A tryptophan displayed on a helix is the landmark of this site on a toxin from Alphaproteobacteria. Beside it lies a strip of small and aliphatic side chains, which leads to a proline and a pair of glutamates at the start of the same helix. The binder was an antibody Fv, made of heavy chain (HC) and light chain (LC) variable domains.

Target sequence: MTRKIFLRPEAEVDLASVWEYTVETWSRAQAERYLHDIGEVFLTLANFPELARLRPEFDPPVRIHTFRKHVIIYVFDDTTIEVIRVVHGRTNWAVYLATE

Starting Fv: VH: QVQLVQSGAEVKKPGASVKVSCKASGYYFKVFAMHWVRQAPGQGLEWMGYIYPLLGVAKYAQNFQDRVTMTRDTSISTAYMELSRLRSDDTAVYYCARMALEKGKKVGFAYWGQGTTVTVSS VL: DIVMSQSPSSLSASVGDRVTITCKSSQSIYSRFYGKNYFAWYQQKPGKSPKLLIYWASSLQSGVPDRFSGSGSGTDFTLTISSLQPEDFATYYCQQSYYPVTFGQGTKLEIK

Computed backbone of the complex, before any changes:
Amino acid sequence: MTRKIFLRPEAEVDLASVWEYTVETWSRAQAERYLHDIGEVFLTLANFPELARLRPEFDPPVRIHTFRKHVIIYVFDDTTIEVIRVVHGRTNWAVYLATE
Amino acid sequence: QVQLVQSGAEVKKPGASVKVSCKASGYYFKVFAMHWVRQAPGQGLEWMGYIYPLLGVAKYAQNFQDRVTMTRDTSISTAYMELSRLRSDDTAVYYCARMALEKGKKVGFAYWGQGTTVTVSS
Amino acid sequence: DIVMSQSPSSLSASVGDRVTITCKSSQSIYSRFYGKNYFAWYQQKPGKSPKLLIYWASSLQSGVPDRFSGSGSGTDFTLTISSLQPEDFATYYCQQSYYPVTFGQGTKLEIK
């Protein structure tokens, strides 16, 4: 049974930023392919949410999956996978995991 | 320039369903949630939910959870809102809306469709 | 769901008056990730779609006159119109978008 995918508001913004950067840097066609591939990764994580280990060093604990240039930060329960952020791997993304 | 164009007015009987469309242009449709907001005559704005087009996932306001379905067709950049088991108090103007971004952060609903009047009467 | 409560529900004022409208949220809508309140004010005239005035509680949307200002943080927010103009008679709505989205019930501003 596939979990329902939920994007936190910040993850929605992150994906729009990924689109804008990739179009500007590469091409519309490459950006469309990359966004499609990220969507497929979300589906994979919905089916296999334990692919990335739980990172207890963060508060709250999260799972972190690297896909190409980006890091997908997420949590899940029995029914839902919740995408917290989609950030570039070279950013200081650990600061985004402070308690909220 | 971002533009949201909605389907035309509808007149329905109680118990029927209505499906309103919202065609988007001027931006990459897949990565911005499309929200639906309605307004009954003389009343305030009521948020109904959104759909995220890339994934086809939707979140609905609790009051609409069992009667609303939001879908999209990414090939024509169009979002849909379907409300079933219509009642007279569903008579309203239905808007699609998209949030804007400023420096990678949400700023609020800067883009609205023109509204679709749905009248439910016996 | 986060409840947004506006006050007053309606008011009458004259051109040139200073007007204040308040909005309270049932819980904080401040995002520590972005350092912003996910809070906006809208103006709506009859037969028209709403118009975004203020975002992030205090930032003025492009094209909006500077007689409009917003303030507040967390749960308590204020819209101020420093000197009313004839075109400012409308209904005003507050809105949170922290999670998911809710609107205040509206404040109708009428000419005295």

All structures and binding effects described here were calculated, and none was measured. Numbering is sequential along each chain and follows no antibody scheme. Binder residues are marked HC or LC, and unmarked residues belong to the target. Each candidate was compared with the reference, the best design up to that point, beginning with the starting Fv.

## Candidate 1: HC L54V and LC S31N/Y34R

HC Leu54, in CDR-H2, rested against target Leu35. In CDR-L1, LC Tyr34 lay against Glu10, which LC Ser31 only grazed. With the three swaps, predicted affinity decreased sharply. No reliable binding geometry emerged, so new contacts could not be assigned. Valine may have been too short to reach Leu35, or arginine a poor substitute for a flat ring, but the effects could not be separated.

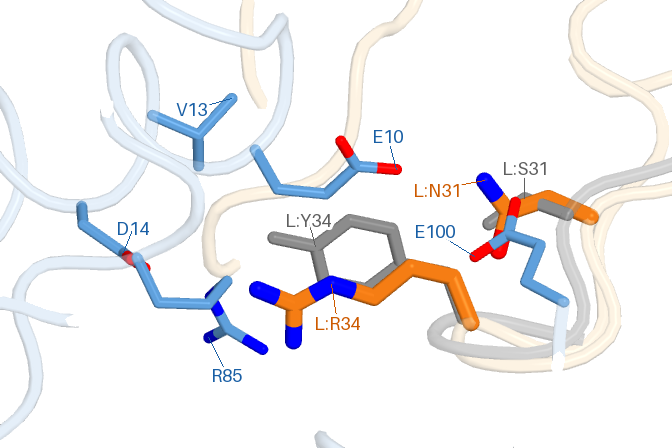
LC S31N/Y34R, overlaid on the reference pose near target Glu10, Val13 and Arg85, with old side chains in gray, new ones in orange and target residues in blue. Only one of the repeated predictions is pictured each time, with dashes for its possible hydrogen bonds; the text follows the consensus of the predictions, so the two can differ.

## Candidate 2: HC Y28T/L55I and LC Y99S

HC Tyr28, in CDR-H1, leaned on the landmark tryptophan, Trp19, and on Glu32. HC Leu55 met Leu7 and Phe42, while LC Tyr99 had no persistent partner. This candidate was expected to be a much weaker binder, and its placement on the target was uncertain. Loss of the broad ring beside Trp19 was one plausible cause.

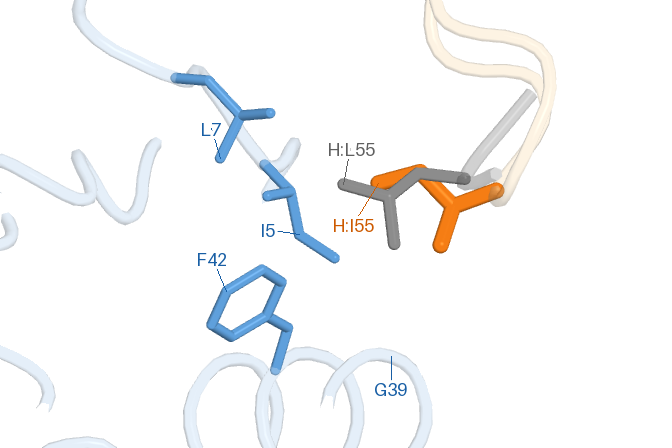
HC L55I, superimposed on the reference pose beside target Ile5, Leu7, Gly39 and Phe42.

## Candidate 3: HC F32V/V57Q and LC Y98F

HC Phe32 covered target Ala16, HC Val57 brushed Ile5, and LC Tyr98 made no lasting contact. A large decrease in predicted affinity followed, with no dependable model of the complex. Alanine projects very little from a helix, so a valine at HC 32 may have failed to span the gap, although either accompanying swap could have contributed.

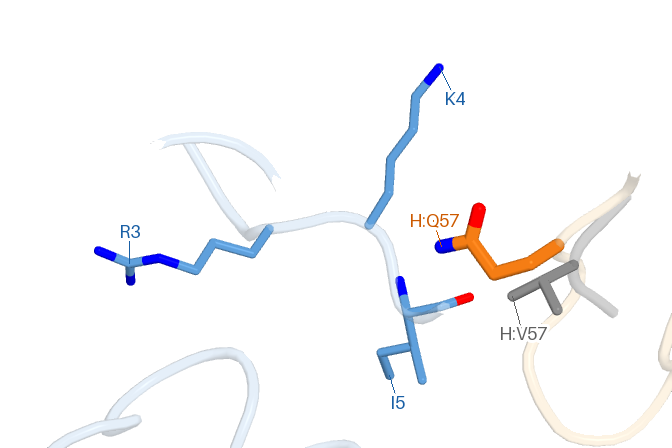
HC V57Q beside target Arg3, Lys4 and Ile5.

## Candidate 4: HC Y28L and LC S31K

Leucine replaced the HC Tyr28 ring that touched Trp19 and Glu32, and lysine replaced LC Ser31 at the edge of Glu10. Predicted affinity fell steeply, and the Fv had no well-defined position. Leucine is hydrophobic but lacks the flat face that suits a tryptophan neighbor. The lysine, despite a charge complementary to Glu10, may also have been too long for its place.

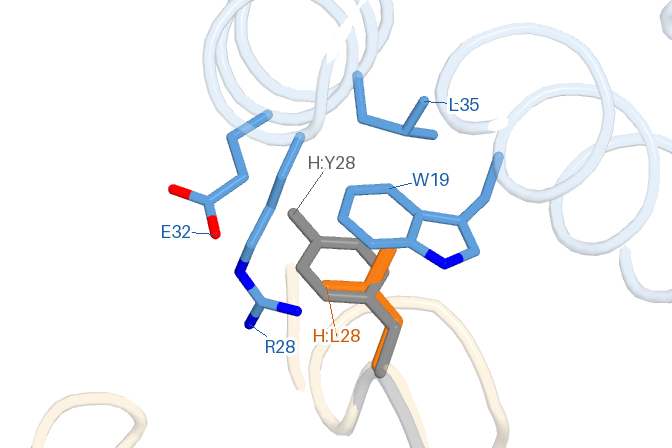
HC Y28L, overlaid on the reference pose with target Trp19, Arg28, Glu32 and Leu35.

## Candidate 5: HC K30T/K106P

HC Lys30 had no regular contact with the target. HC Lys106, in CDR-H3, lay across Pro9 and Val13 and formed a salt bridge with Glu12. Predicted affinity was essentially unchanged, and the swaps were not retained. HC Pro106 kept only the Val13 contact, but HC Leu55 reached Gly39, and LC Tyr38 gained packing and a hydrogen bond with Glu10. These gains may have offset the lost salt bridge.

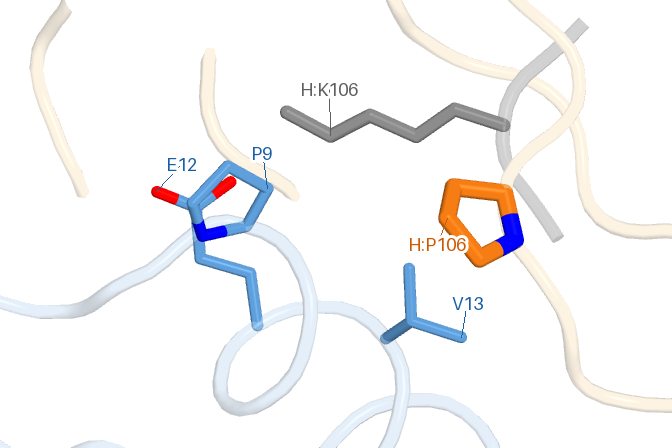
HC K106P next to target Pro9, Glu12 and Val13.

## Candidate 6: LC S97Y

LC Ser97, in CDR-L3, did not consistently touch the target. Swapping it for tyrosine increased predicted affinity, and this candidate became the reference. The tyrosine had no persistent target partner either, so direct contacts did not explain the gain. It may have helped to position its loop: in the new reference, the neighboring LC Tyr98 and LC Tyr99 engaged the start of the target helix.

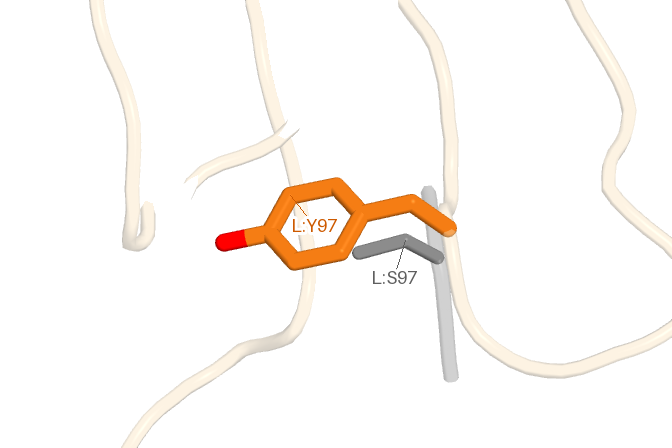
LC S97Y, with no target residue near enough to be shown.

## Candidate 7: HC Y52K/L54I and LC Y98G

HC Tyr52 sat among Leu7, Glu12 and Leu15, and HC Leu54 touched Leu35. LC Tyr98 lay against Pro9 and Glu10, hydrogen bonding to the latter. The result was expected to be a far weaker binder and could not be placed reliably. Lysine at HC 52 could in principle pair with Glu12, but it would bring a charge between two leucines. Glycine may also have loosened CDR-L3.

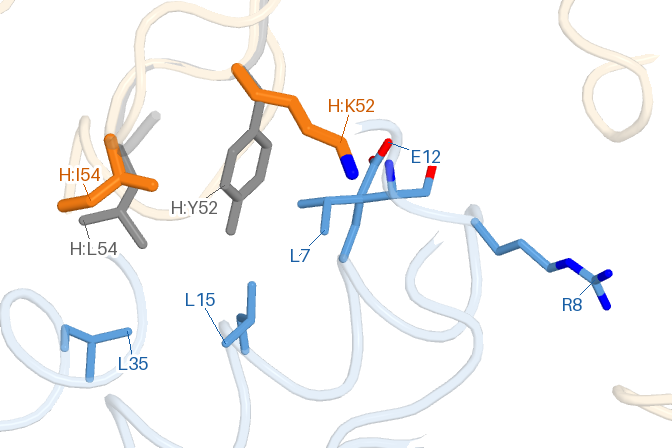
HC Y52K/L54I, superimposed on the reference pose near target Leu7, Glu12, Leu15 and Leu35.

## Candidate 8: HC L101F and LC Y34D/Y98W

HC Leu101 contacted Val13, while LC Tyr34 and LC Tyr98 both met Glu10, the latter also touching Pro9. Predicted affinity decreased greatly, leaving no trustworthy structure to inspect. Aspartate near Glu10 would invite charge repulsion, and the two enlarged side chains might have crowded the helix.

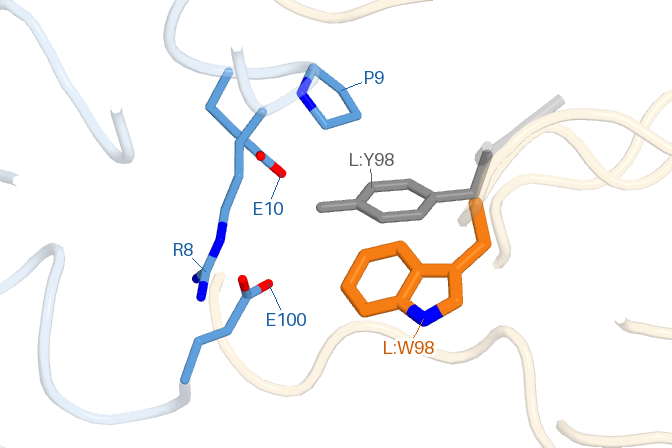
LC Y98W with target Arg8, Pro9, Glu10 and Glu100.

## Candidate 9: LC Y98K

A single swap replaced LC Tyr98, the ring that rested on Pro9 and Glu10 and hydrogen bonded to the glutamate. Predicted affinity stayed about level, and the reference kept its tyrosine. LC Lys98 formed no stable target contact, which suggested that the tyrosine's interactions were dispensable. By inference, losing those interactions was unlikely to be the main problem in candidates 7 and 8.

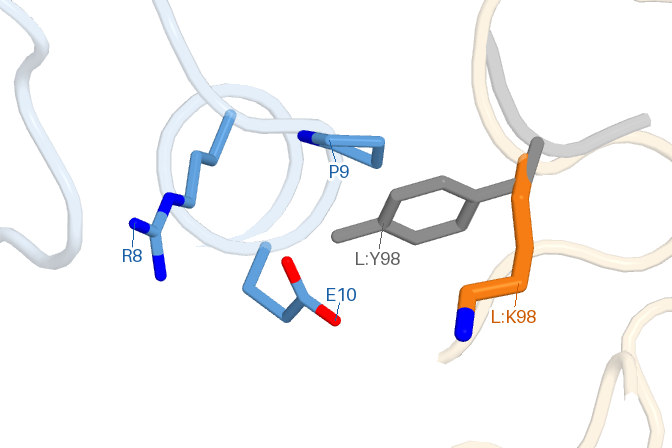
LC Y98K near target Arg8, Pro9 and Glu10.

## Candidate 10: HC V31G and LC Y99M

HC Val31 fitted between Ala16 and Leu35. LC Tyr99 touched Pro9 and Glu12 and made a hydrogen bond to that glutamate. Together the swaps caused a large drop in predicted affinity, and the binding geometry became uncertain. Glycine probably left a gap in the hydrophobic strip, and methionine lacked the hydroxyl for Glu12. Either loss could have mattered.

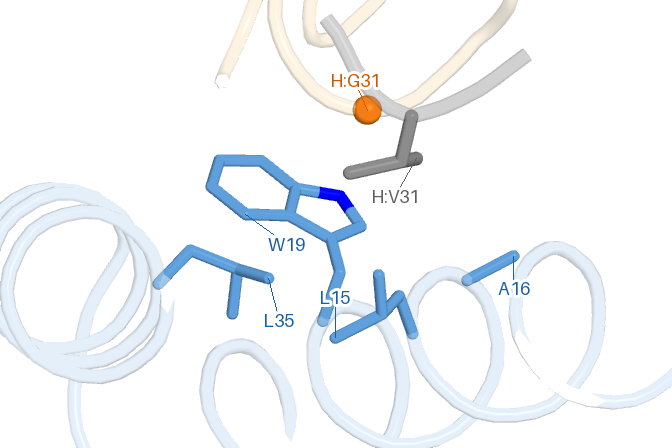
HC V31G among target Leu15, Ala16, Trp19 and Leu35.

## Candidate 11: HC Y28R/L55I and LC Y98T

These swaps altered HC Tyr28 at Trp19 and Glu32, HC Leu55 at Leu7 and Phe42, and LC Tyr98 at Pro9 and Glu10. A much weaker binder was predicted, without a credible bound arrangement. Arginine can stack on tryptophan and pair with glutamate, yet no such benefit was evident. Since LC 98 had tolerated lysine, the HC swaps were the likelier causes.

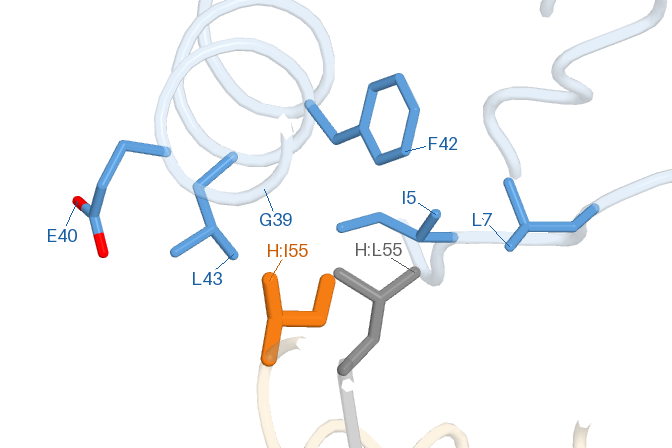
HC L55I facing target Ile5, Leu7, Gly39, Phe42 and Leu43.

## Candidate 12: HC L54K

HC Leu54, which made a leucine-to-leucine contact with target Leu35, was changed on its own. Predicted affinity decreased sharply, and no reliable complex was obtained. Covering a lysine with a nonpolar surface costs its charge the surrounding water, a likely penalty here. Valine and isoleucine had also appeared in candidates with large predicted losses, so leucine's shape might matter too, although neither was tested alone.

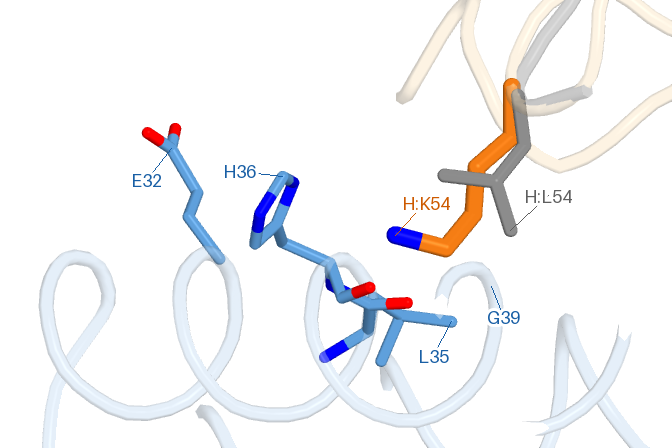
HC L54K, overlaid on the reference pose with target Glu32, Leu35, His36 and Gly39.

## Candidate 13: HC Y28T

This swap, previously part of candidate 2, removed only the HC Tyr28 ring from Trp19 and Glu32. The variant was expected to be a far weaker binder, and its orientation was unresolved. Threonine, leucine and arginine had now all accompanied large predicted losses at this position. The simplest inference was that Trp19 favored an aromatic partner, though only threonine was examined in isolation.

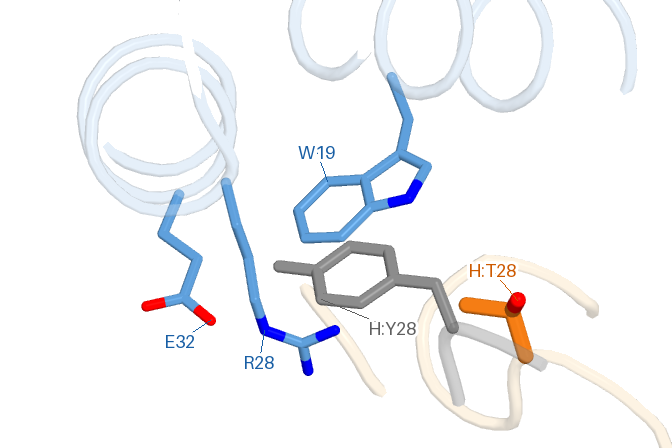
HC Y28T beside target Trp19, Arg28 and Glu32.

## Candidate 14: HC Y52F

The hydroxyl was removed from HC Tyr52, which contacted Leu7, Glu12 and Leu15. There was no appreciable change in predicted affinity, and the reference stood. HC Phe52 kept the same partners. Nearby, HC Val31 added Leu15 and Trp19, and HC Tyr50 hydrogen bonded to Glu12, while HC Lys106 lost its packing against that glutamate. The ring therefore appeared to be the useful part of HC Tyr52.

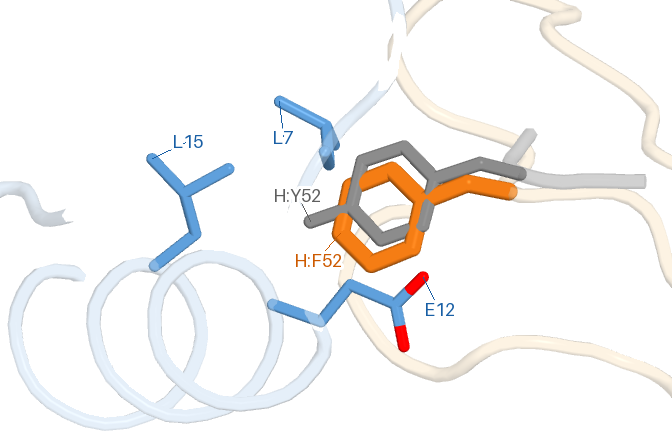
HC Y52F among target Leu7, Glu12 and Leu15.

## Candidate 15: HC K106P and LC Y34F

HC Lys106 lay along Pro9, Glu12 and Val13 with its salt bridge to Glu12, and LC Tyr34 touched Glu10. Predicted affinity increased, and both swaps joined LC S97Y in the reference.

HC Pro106 contacted only Val13, whereas LC Phe34 reached Val13 and Arg85 as well as Glu10. LC Phe33 gained Ile84, and LC Tyr38 met Pro9 and hydrogen bonded to Glu10, although HC Leu55 lost Leu7. A less polar surround may have suited Val13. The proline had been part of a neutral pair in candidate 5, which hinted at a role for the phenylalanine, but the backgrounds differed and neither swap was isolated.

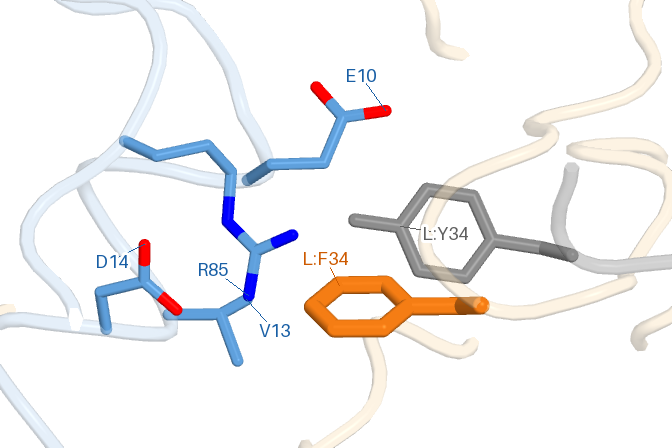
LC Y34F with target Glu10, Val13, Asp14 and Arg85.

## Candidate 16: HC L101I and LC Y38W/F39L

HC Leu101 rested on Val13. LC Tyr38 touched Pro9 and Glu10, with a hydrogen bond to the latter, and LC Phe39 had no regular target partner. This candidate was expected to be a stronger binder and became the reference.

HC Ile101 spanned Val13 and Ala16. LC Trp38 covered Pro9 and Glu10 without the hydrogen bond, and LC Leu39 still made no lasting contact. HC Val31 shifted from Ala16 to Trp19, HC Leu55 regained Leu7, LC Tyr98 settled against Glu10, and LC Phe34 lost Arg85. A better fit along the helix may have outweighed the missing hydrogen bond, but the credit belonged to the swaps as a group.

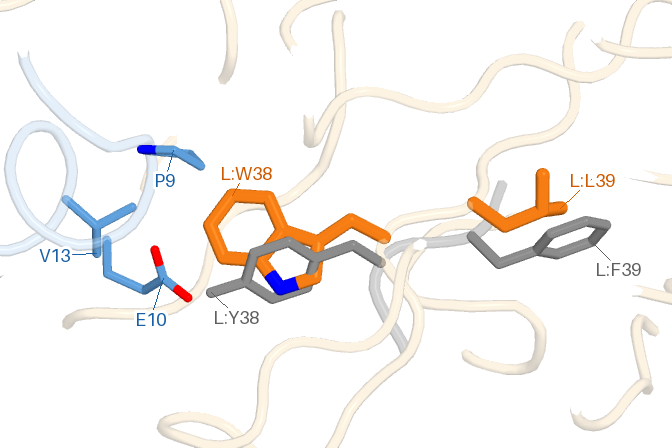
LC Y38W/F39L near target Pro9, Glu10 and Val13.

## Candidate 17: HC V31I/L54D and LC S31K

HC Val31 contacted Trp19 and Leu35, HC Leu54 now only skimmed Leu35, and LC Ser31 hydrogen bonded to Glu10. Predicted affinity decreased by a wide margin, and the swaps were not kept.

HC Ile31 retained the valine's partners, and HC Asp54 stayed at the edge of Leu35. LC Lys31 lost the hydrogen bond and merely brushed Glu100. New hydrogen bonds linked HC Tyr50 to the Leu7 backbone and LC Tyr99 to Glu12, with that LC ring also meeting Pro9. However, HC Tyr52 lost Leu15, LC Phe33 lost Glu10, and the backbone hydrogen bond from HC Ala58 to Lys4 disappeared. A charge at HC 54 may have displaced CDR-H2, in keeping with candidate 12, though the other swaps could have shared the blame.

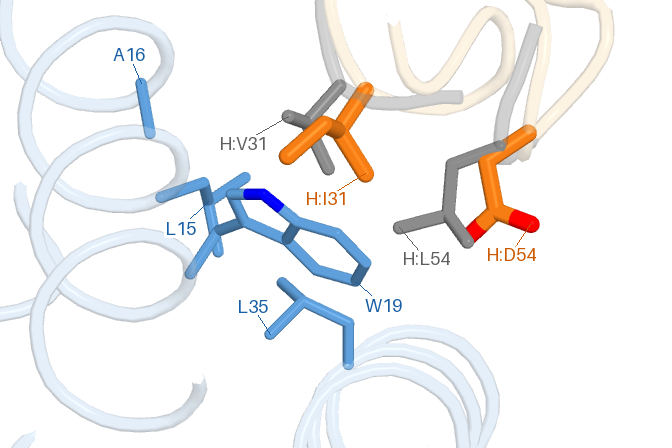
HC V31I/L54D beside target Leu15, Ala16, Trp19 and Leu35.

## The final design and the preferences of the site

Candidate 16 was the best design overall. It carried HC L101I/K106P and LC Y34F/Y38W/F39L/S97Y, its interface was modelled with confidence, and it was expected to be a much stronger binder than the starting Fv.

Final Fv: VH: QVQLVQSGAEVKKPGASVKVSCKASGYYFKVFAMHWVRQAPGQGLEWMGYIYPLLGVAKYAQNFQDRVTMTRDTSISTAYMELSRLRSDDTAVYYCARMAIEKGKPVGFAYWGQGTTVTVSS VL: DIVMSQSPSSLSASVGDRVTITCKSSQSIYSRFFGKNWLAWYQQKPGKSPKLLIYWASSLQSGVPDRFSGSGSGTDFTLTISSLQPEDFATYYCQQYYYPVTFGQGTKLEIK

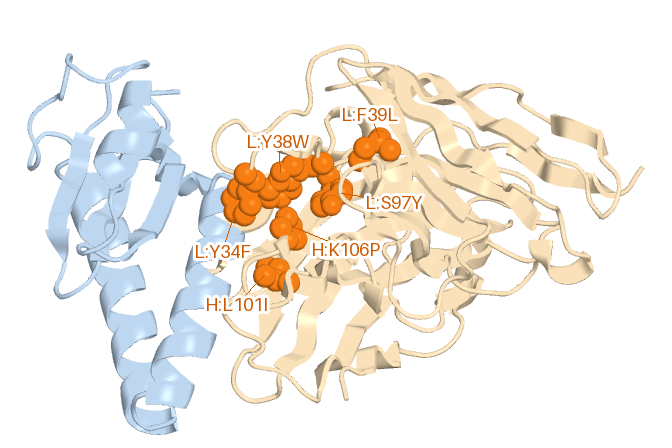
The final complex, with the target in pale blue, the binder in pale orange and side chains that differ from the start as orange spheres.

The predictions favored nonpolar HC side chains along the strip from Trp19 to Leu7. The clearest preferences were tyrosine at HC 28 against Trp19 and leucine at HC 54 beside Leu35. Either tyrosine or phenylalanine served at HC 52, between Leu7 and Leu15. HC Val31 on Trp19 and Leu35, HC Phe32 over Ala16 and HC Leu55 against Leu7 and Phe42 completed this surface, although they were varied only in combination.

Around Pro9, Glu10 and Val13, the predictions favored close packing by HC Ile101, HC Pro106 and the rings of LC Phe33, LC Phe34 and LC Trp38, with the small LC Ser31 hydrogen bonding to Glu10. Tyrosine at LC 97 helped, apparently indirectly, whereas the contacts of LC Tyr98 and the salt bridge to Glu12 seemed expendable.

The swaps most clearly disfavored were a charge at HC 54 and a small side chain in place of the ring at HC 28. Combined swaps also argued against shrinking HC 31 or HC 32, and against charges at HC 52, LC 31 or LC 34. Although the site carried several glutamates, no candidate that placed a new lysine or arginine near them increased predicted affinity.